# Substitutions in a minibinder against an ABC transporter domain

The target was an ABC transmembrane type-1 domain-containing protein from Actinomycetota.

Target sequence: MNRKLYRSPQKMLPILLTGFSLSYVSIDNIFNGPLRNFLKNYISLNEFGSNIREEVLYYLILLVGGFQLFTAVQSIFQPVLELSEYKIAMRTSEKLFTVVKDIQDLQEAALHEDYVKFTFSDGTYSVFVENIEADELESLLNELNV

Starting binder, the first template: SLREEVRERLREALQKFFGRVFGPRGISDDEVDEATDIVMSLQDWRAKATGSSGLEIMSQLALALSQ

Computed backbone of the complex, before any changes:
Amino acid sequence: MNRKLYRSPQKMLPILLTGFSLSYVSIDNIFNGPLRNFLKNYISLNEFGSNIREEVLYYLILLVGGFQLFTAVQSIFQPVLELSEYKIAMRTSEKLFTVVKDIQDLQEAALHEDYVKFTFSDGTYSVFVENIEADELESLLNELNV
Amino acid sequence: SLREEVRERLREALQKFFGRVFGPRGISDDEVDEATDIVMSLQDWRAKATGSSGLEIMSQLALALSQ
Repeated sequence: MNRKLYRSPQKMLPILLTGFSLSYVSIDNIFNGPLRNFLKNYISLNEFGSNIREEVLYYLILLVGGFQLFTAVQSIFQPVLELSEYKIAMRTSEKLFTVVKDIQDLQEAALHEDYVKFTFSDGTYSVFVENIEADELESLLNELNV
Repeated sequence: SLREEVRERLREALQKFFGRVFGPRGISDDEVDEATDIVMSLQDWRAKATGSSGLEIMSQLALALSQ
């Protein structure tokens, strides 16, 4: 029996759009593009009002925008949780890549407000449940019978 | 809280990342703290606009920068 649980595309779309916008703005400013040249006439005073270097600021905006894009695109192609006959695949907060474990090694699945903590014999893994339909998550957890 | 845990992981990751990027120039503790606060504030603003917190994104960013 195979169950796949994805984040809602409708909820991920705004994250994709803001990620694209942040990435574009940061790249444009790093390379002195037309947006930077236009905005220099209107906004430059705000950037000089902090202790942070301008190059750090645009790196930060690029990192955030890039990871928003990355996460949103990833959510289309990779389920957050995938339950197969003998295995569970999880997008965890502990690892960059999907963690696949045997269901028979699962000792506990504890639902918290923002994440599910899965306890296995080798350790624990936390899965953020943001943007997941609550009834689908509950149904999947009930199938695990833990 | 989970937000505070993600913030601290992100702070440590940013310090390592910018320490590598700037080499001898380094990055001061005050700059790292301000950088972390800016990222968290940007995500708070985005969360209000989109209805999605962004803690997963920040957790993934912290993991990637710590590599």

All structures and effects described here were predicted, and none was measured.

## Mutant 1: R9K/R25L/L65A

For the R9K/R25L/L65A mutant, the predicted strength of binding shrank greatly. Binder Arg9 had hydrogen-bonded to the backbone of target Ser93, which lysine only grazed. Loop residue Arg25 gave up a salt bridge with target Glu55, and shortening Leu65 in helix 3 removed its contact with target Leu63. Any of these losses could have contributed, and the template was kept.

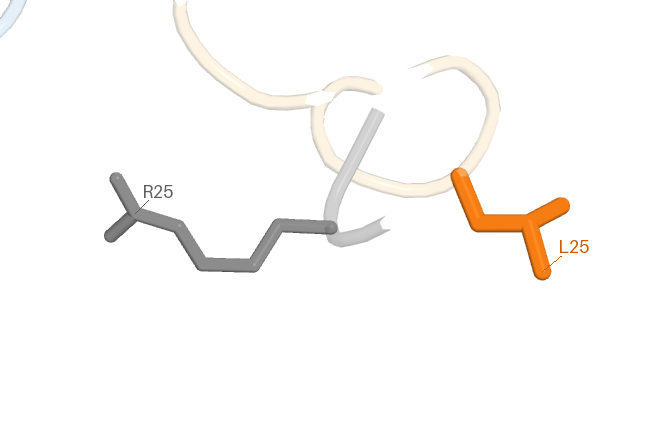
R25L, with the old binder laid onto the new pose, the old side chain gray and the new one orange; target residues, blue in these close-ups, are too distant to be drawn. The close-ups each come from a single predicted structure, whose polar contacts are dashed; the text follows the consensus of the predictions, so the two can differ.

## Mutant 2: R46G/S53Y/L61K

With R46G/S53Y/L61K, the binder was predicted to bind far less tightly, and could not be placed reliably. In the template, Arg46 lay against target Thr18 and Gln68, Ser53 hydrogen-bonded to target Glu130, and Leu61 touched target Leu63 and Phe67. Glycine may have loosened helix 2, tyrosine crowded the loop, or lysine brought charge into a nonpolar patch.

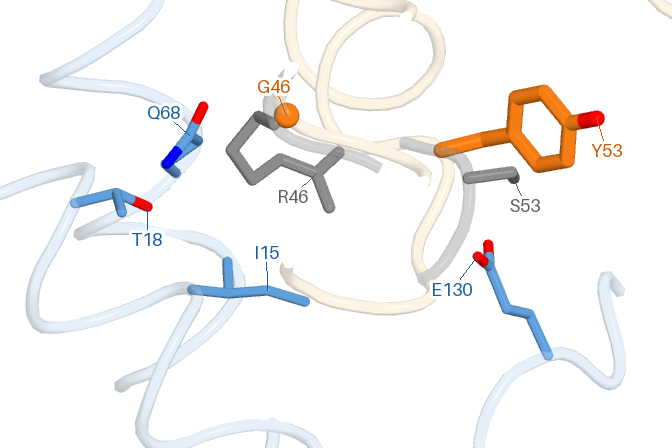
S53Y and R46G laid onto the template's pose, with target Ile15, Thr18, Gln68 and Glu130.

## Mutant 3: L14Q

L14Q was a large predicted regression from the template and left the binding position uncertain. Leu14, in the binder's first helix, had rested against target Leu60. As the only substitution, the polar glutamine was responsible, perhaps because it disturbed hydrophobic packing at the interface or within the binder itself.

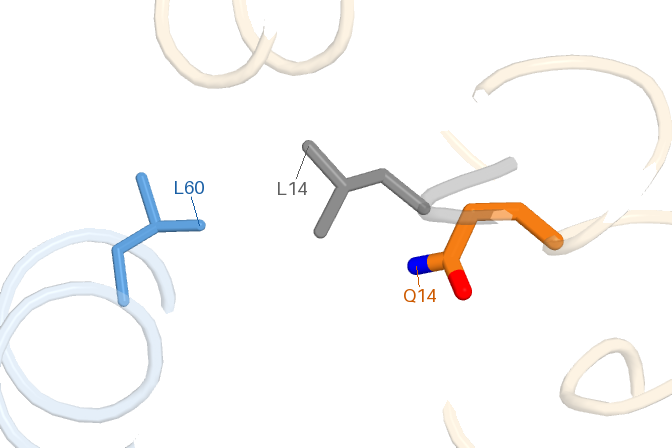
L14Q laid onto the template's pose, with target Leu60.

## Mutant 4: L2A/R25L/R46Q

For L2A/R25L/R46Q, the computed strength of binding persisted, and the template stayed. Binder Gln46 hydrogen-bonded to target Thr18 and Gln68 and reached Leu22. Ala2 touched target Asp114 instead of Tyr115 and Phe128, while several hydrophobic contacts of helix 1 lapsed. Leu25 again lacked a steady partner, suggesting that the lost salt bridge did not alone explain mutant 1.

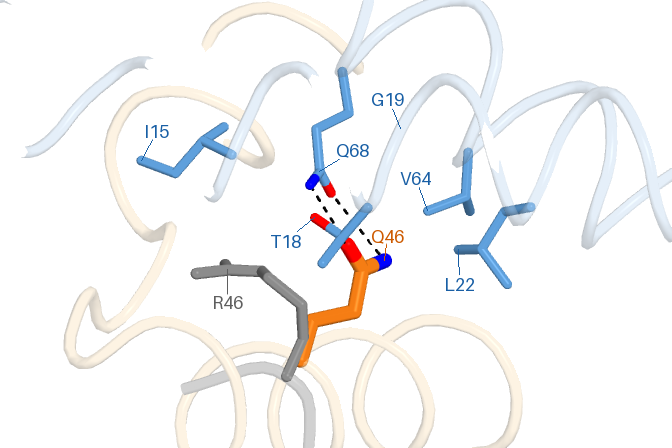
R46Q with target Ile15, Thr18, Gly19, Leu22, Val64 and Gln68.

## Mutant 5: Q60R

With Q60R, the binder appeared to bind more tightly in the prediction. Gln60, in helix 3, had lain against target Phe67 and hydrogen-bonded to the backbone of Thr92. Arginine kept the aromatic contact and bonded instead to target Gln74 and the backbone of Leu96. Its reach and hydrogen-bond donors probably outweighed the nearby positive charge of target Arg91. This mutant became the template.

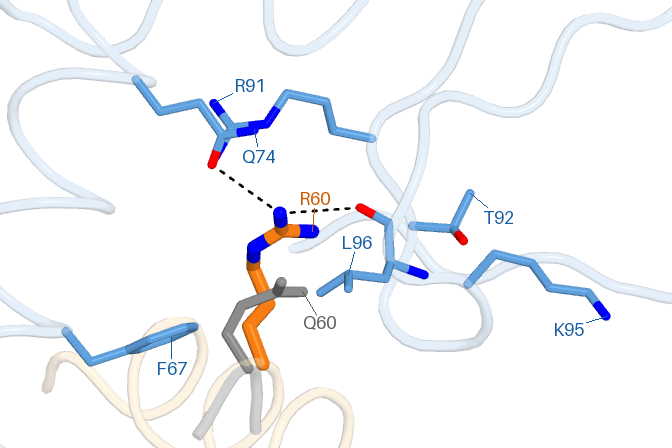
Q60R with target Phe67, Gln74, Arg91, Thr92, Lys95 and Leu96.

## Mutant 6: E34D/R46P/I57T

E34D/R46P/I57T fell behind the template in predicted binding. Binder Asp34 gained hydrogen bonds to target Asn51, where glutamate now had no steady contact. Pro46, however, touched target Ile15 and Thr18 in place of bonding to Gln68, and may have strained helix 2. Thr57 only brushed the target, whereas isoleucine had fitted against its Gln68 and Thr71.

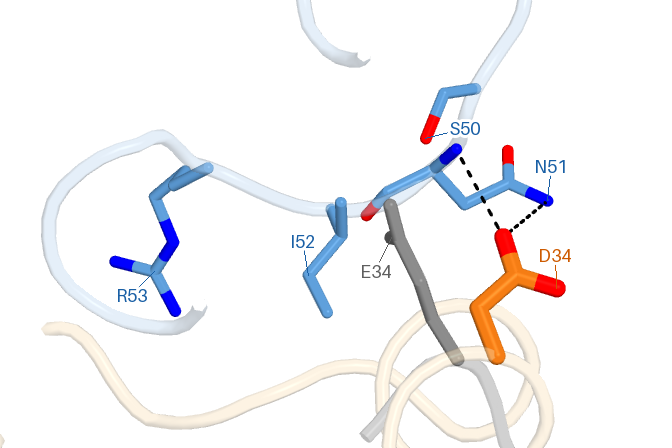
E34D with target Ser50, Asn51, Ile52 and Arg53.

## Mutant 7: F18G/L55Q/A64V

For F18G/L55Q/A64V, predicted binding weakened sharply, with no dependable placement. Binder Phe18 and Leu55 had touched the target only lightly, so replacing them with glycine and glutamine may instead have harmed the fold. Ala64 had sat against target Phe67 and Leu96, where a branched valine might not fit. These possibilities could not be separated.

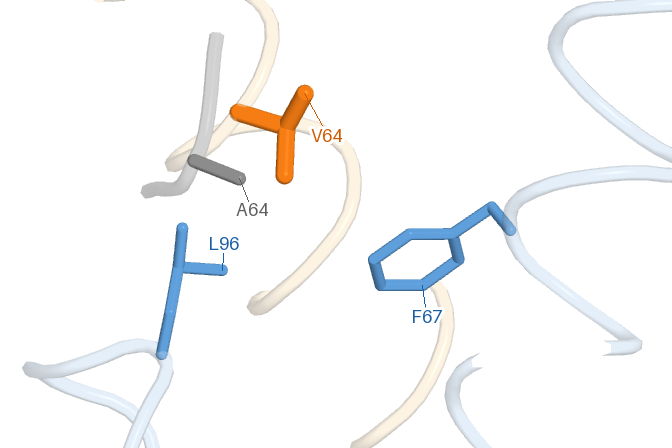
A64V with target Phe67 and Leu96.

## Mutant 8: L2Y/I38W/E56V

With L2Y/I38W/E56V, the binder was expected to bind less tightly. Trp38, in helix 2, extended isoleucine's contact with target Leu57 to Phe48, Ile52, Leu60 and Ile61. Meanwhile, binder Val56 lost glutamate's salt bridges to target Arg7 and Arg91, and Tyr2 left target Asp114 and Phe128. A broader hydrophobic contact thus did not ensure a better design.

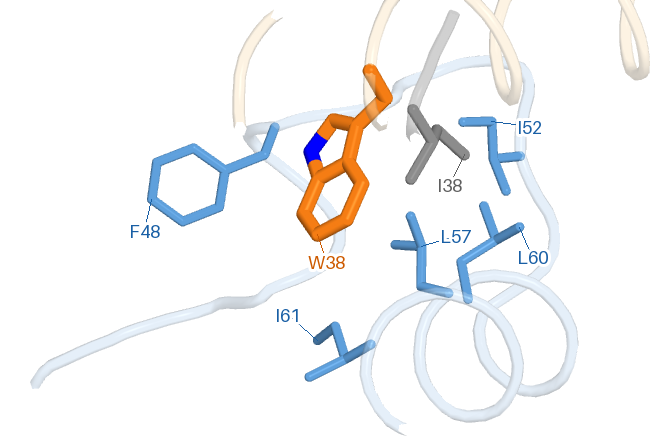
I38W with target Phe48, Ile52, Leu57, Leu60 and Ile61.

## Mutant 9: L2Y/R46Y/E56Y

L2Y/R46Y/E56Y brought essentially no predicted change, and the template was retained. Binder Tyr46 spread across target Ile15, Thr18, Gly19, Leu22 and Gln68, bonding to the backbone of Ile15 and Gly19. Tyr56 lost the salt bridges but lay against target Arg7, Phe128 and Glu130 and hydrogen-bonded to Asn131, while Tyr2 kept contact with Phe128. The new contacts may have offset the lost charge pairing.

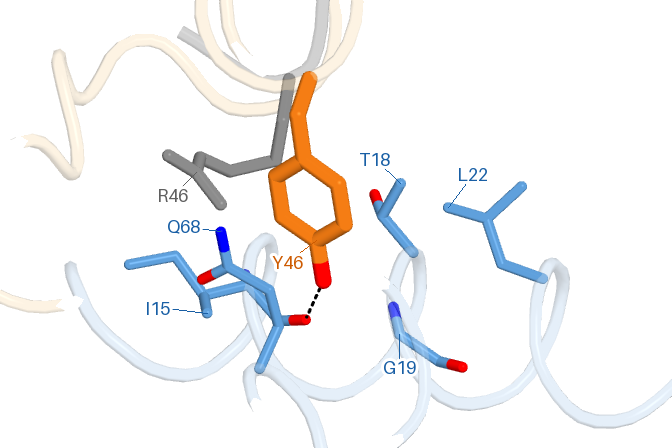
R46Y with target Ile15, Thr18, Gly19, Leu22 and Gln68.

## Mutant 10: W45F

For the W45F mutant, computed binding held roughly steady. Trp45, in the binder's second helix, had touched target Thr18 and Leu22, and the smaller phenylalanine made no lasting contact. That interaction therefore seemed to contribute little. The template kept its tryptophan.

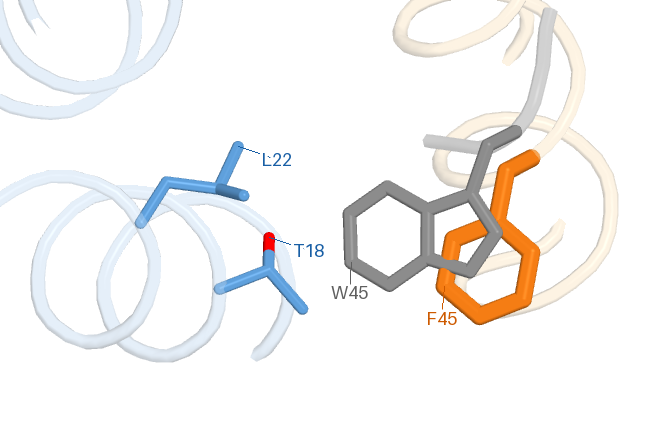
W45F with target Thr18 and Leu22.

## Mutant 11: E34M

With E34M, the binder was modelled as binding about as tightly. Methionine reached from helix 2 to target Gly49 and Ile52, where glutamate had no steady partner. The added contact was perhaps too peripheral to matter, and the substitution was not carried forward.

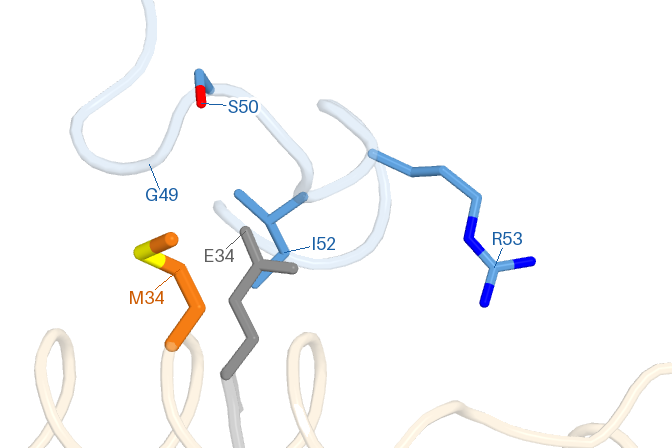
E34M with target Gly49, Ser50, Ile52 and Arg53.

## Mutant 12: L55F/E56R/I57W

L55F/E56R/I57W was a major predicted setback, and its position on the target was unresolved. The substitutions altered consecutive residues at the start of helix 3. Binder Arg56 put positive charge where glutamate had paired with target Arg7 and Arg91, making repulsion plausible. Tryptophan may also have been too large for the space Ile57 filled beside target Gln68 and Thr71, and Phe55 added further bulk.

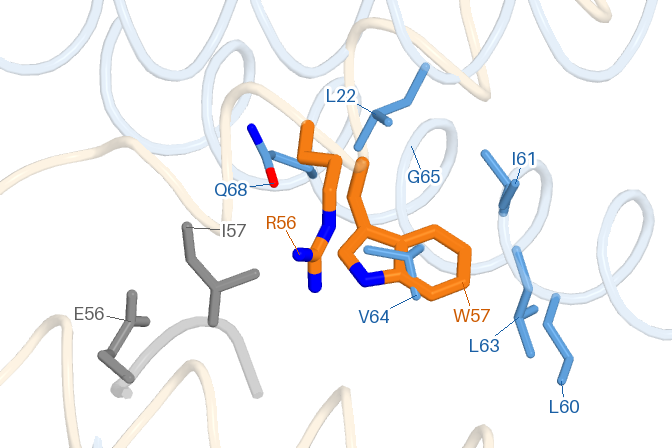
I57W and E56R laid onto the template's pose, with target residues including Leu60, Leu63, Val64 and Gln68.

## Mutant 13: A64S

For A64S, the predicted strength of binding was largely preserved, so the template stood. Serine kept alanine's contact with target Phe67 but lost that with Leu96. Binder Arg60 also lost its bond to target Gln74, while Leu61 gained contact with target Leu63. Position 64 apparently tolerated a hydroxyl group on a small side chain.

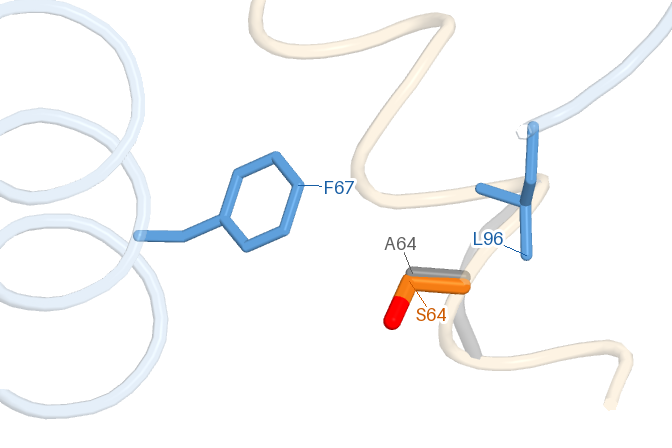
A64S with target Phe67 and Leu96.

## Mutant 14: L2A/I27F/E56D

With L2A/I27F/E56D, the binder was predicted to hold the target more tightly. The shorter Asp56 kept the salt bridge to target Arg7, lost that to Arg91, and nestled against Phe128 and Glu130. Binder Leu55 gained a backbone hydrogen bond to target Glu130, although Ser53 lost one. Ala2 retained only target Asp114, and loop position 27 had no steady contact before or after.

A better seating of helix 3 was one possible explanation, but no substitution could be credited individually. All three joined Q60R in the new template.

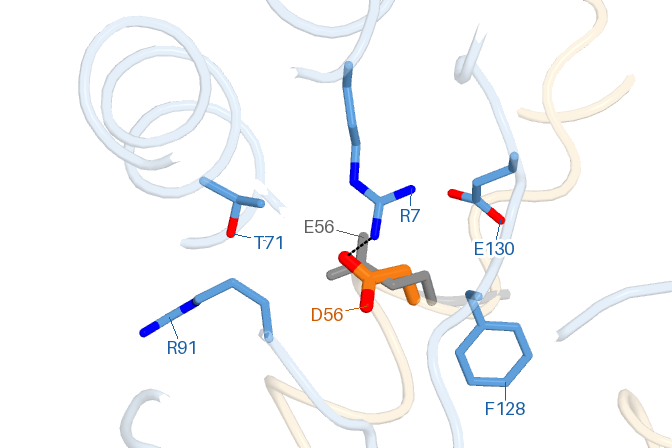
E56D with target Arg7, Thr71, Arg91, Phe128 and Glu130.

## Mutant 15: R46V

R46V left predicted binding level with the template and was not adopted. Valine touched target Thr18 and Gln68 without arginine's hydrogen bond, and binder Gln43 bonded to Gln68 instead. This isolated substitution indicated that position 46 needed neither a long side chain nor a charge.

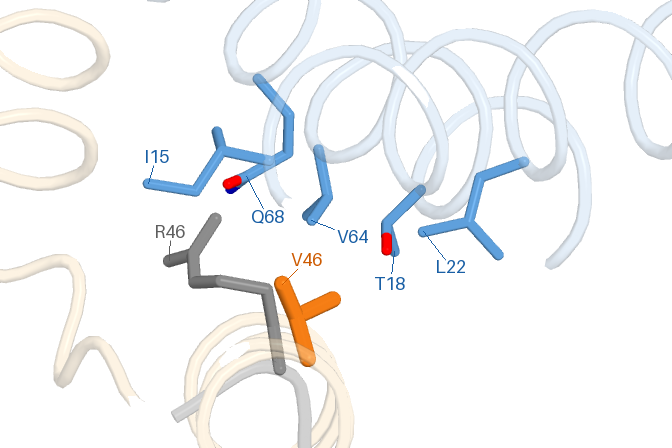
R46V with target Ile15, Thr18, Leu22, Val64 and Gln68.

## Mutant 16: L55I/D56K/L65K

For L55I/D56K/L65K, the expected strength of binding fell steeply, and no trustworthy complex emerged. Binder Lys56 reversed the charge facing target Arg7, and Lys65 replaced a leucine that had rested on target Leu63. Branching at Ile55 may also have disturbed the fit against target Phe128 and Glu130. The template was unchanged.

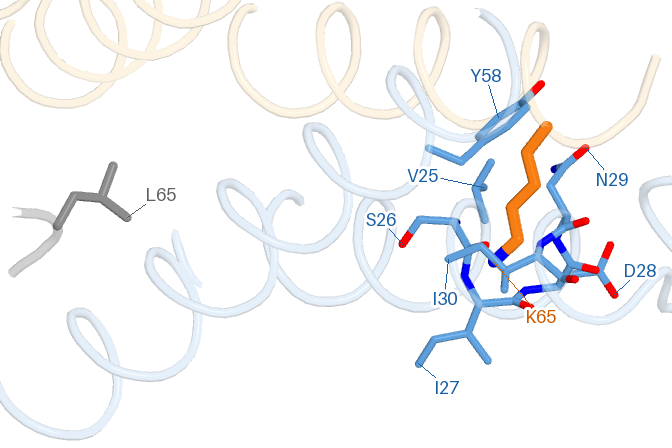
L65K laid onto the template's pose, with target Val25 through Ile30 and Tyr58.

## The resulting design

The best design was mutant 14, carrying L2A/I27F/E56D/Q60R. It was predicted to bind far better than the starting binder, with a confidently modelled interface.

Final sequence: SAREEVRERLREALQKFFGRVFGPRGFSDDEVDEATDIVMSLQDWRAKATGSSGLDIMSRLALALSQ

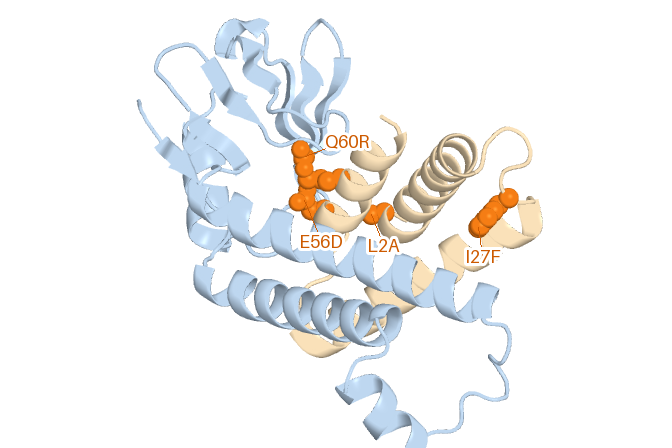
The final complex, with the target pale blue, the binder pale orange and the side chains that differ from the start as orange spheres.

## What the predictions favored

The predictions favored a largely nonpolar helical face with polar anchors. Binder Ile38, Val39 and Leu42 covered target Leu57, Leu60, Ile61 and Val64. Binder Ile57 met target Gln68 and Thr71, while Leu61, Ala64 and Leu65 covered the target's Leu63 and Phe67 patch, with alanine or serine both acceptable at 64. Leucine was preferred to glutamine at binder position 14.

Arginine at binder position 60, lying against target Phe67 and bonding to nearby backbone, gave the only gain traced to one substitution. Position 56 suited an acidic residue facing target Arg7, although tyrosine was tolerated in one combination. Binder Ser52 through Leu55 supplied hydrogen bonds to target Glu130 and Asn131. Positions 34, 45 and 46 were more permissive, and extra contacts there brought no predicted gain.

The predictions argued against positive charge at binder position 56, lysine at 61 or 65, glycine or proline at 46, and the replacements tried for Leu55 and Ile57. Each appeared only alongside other substitutions, so these cautions remained inferences.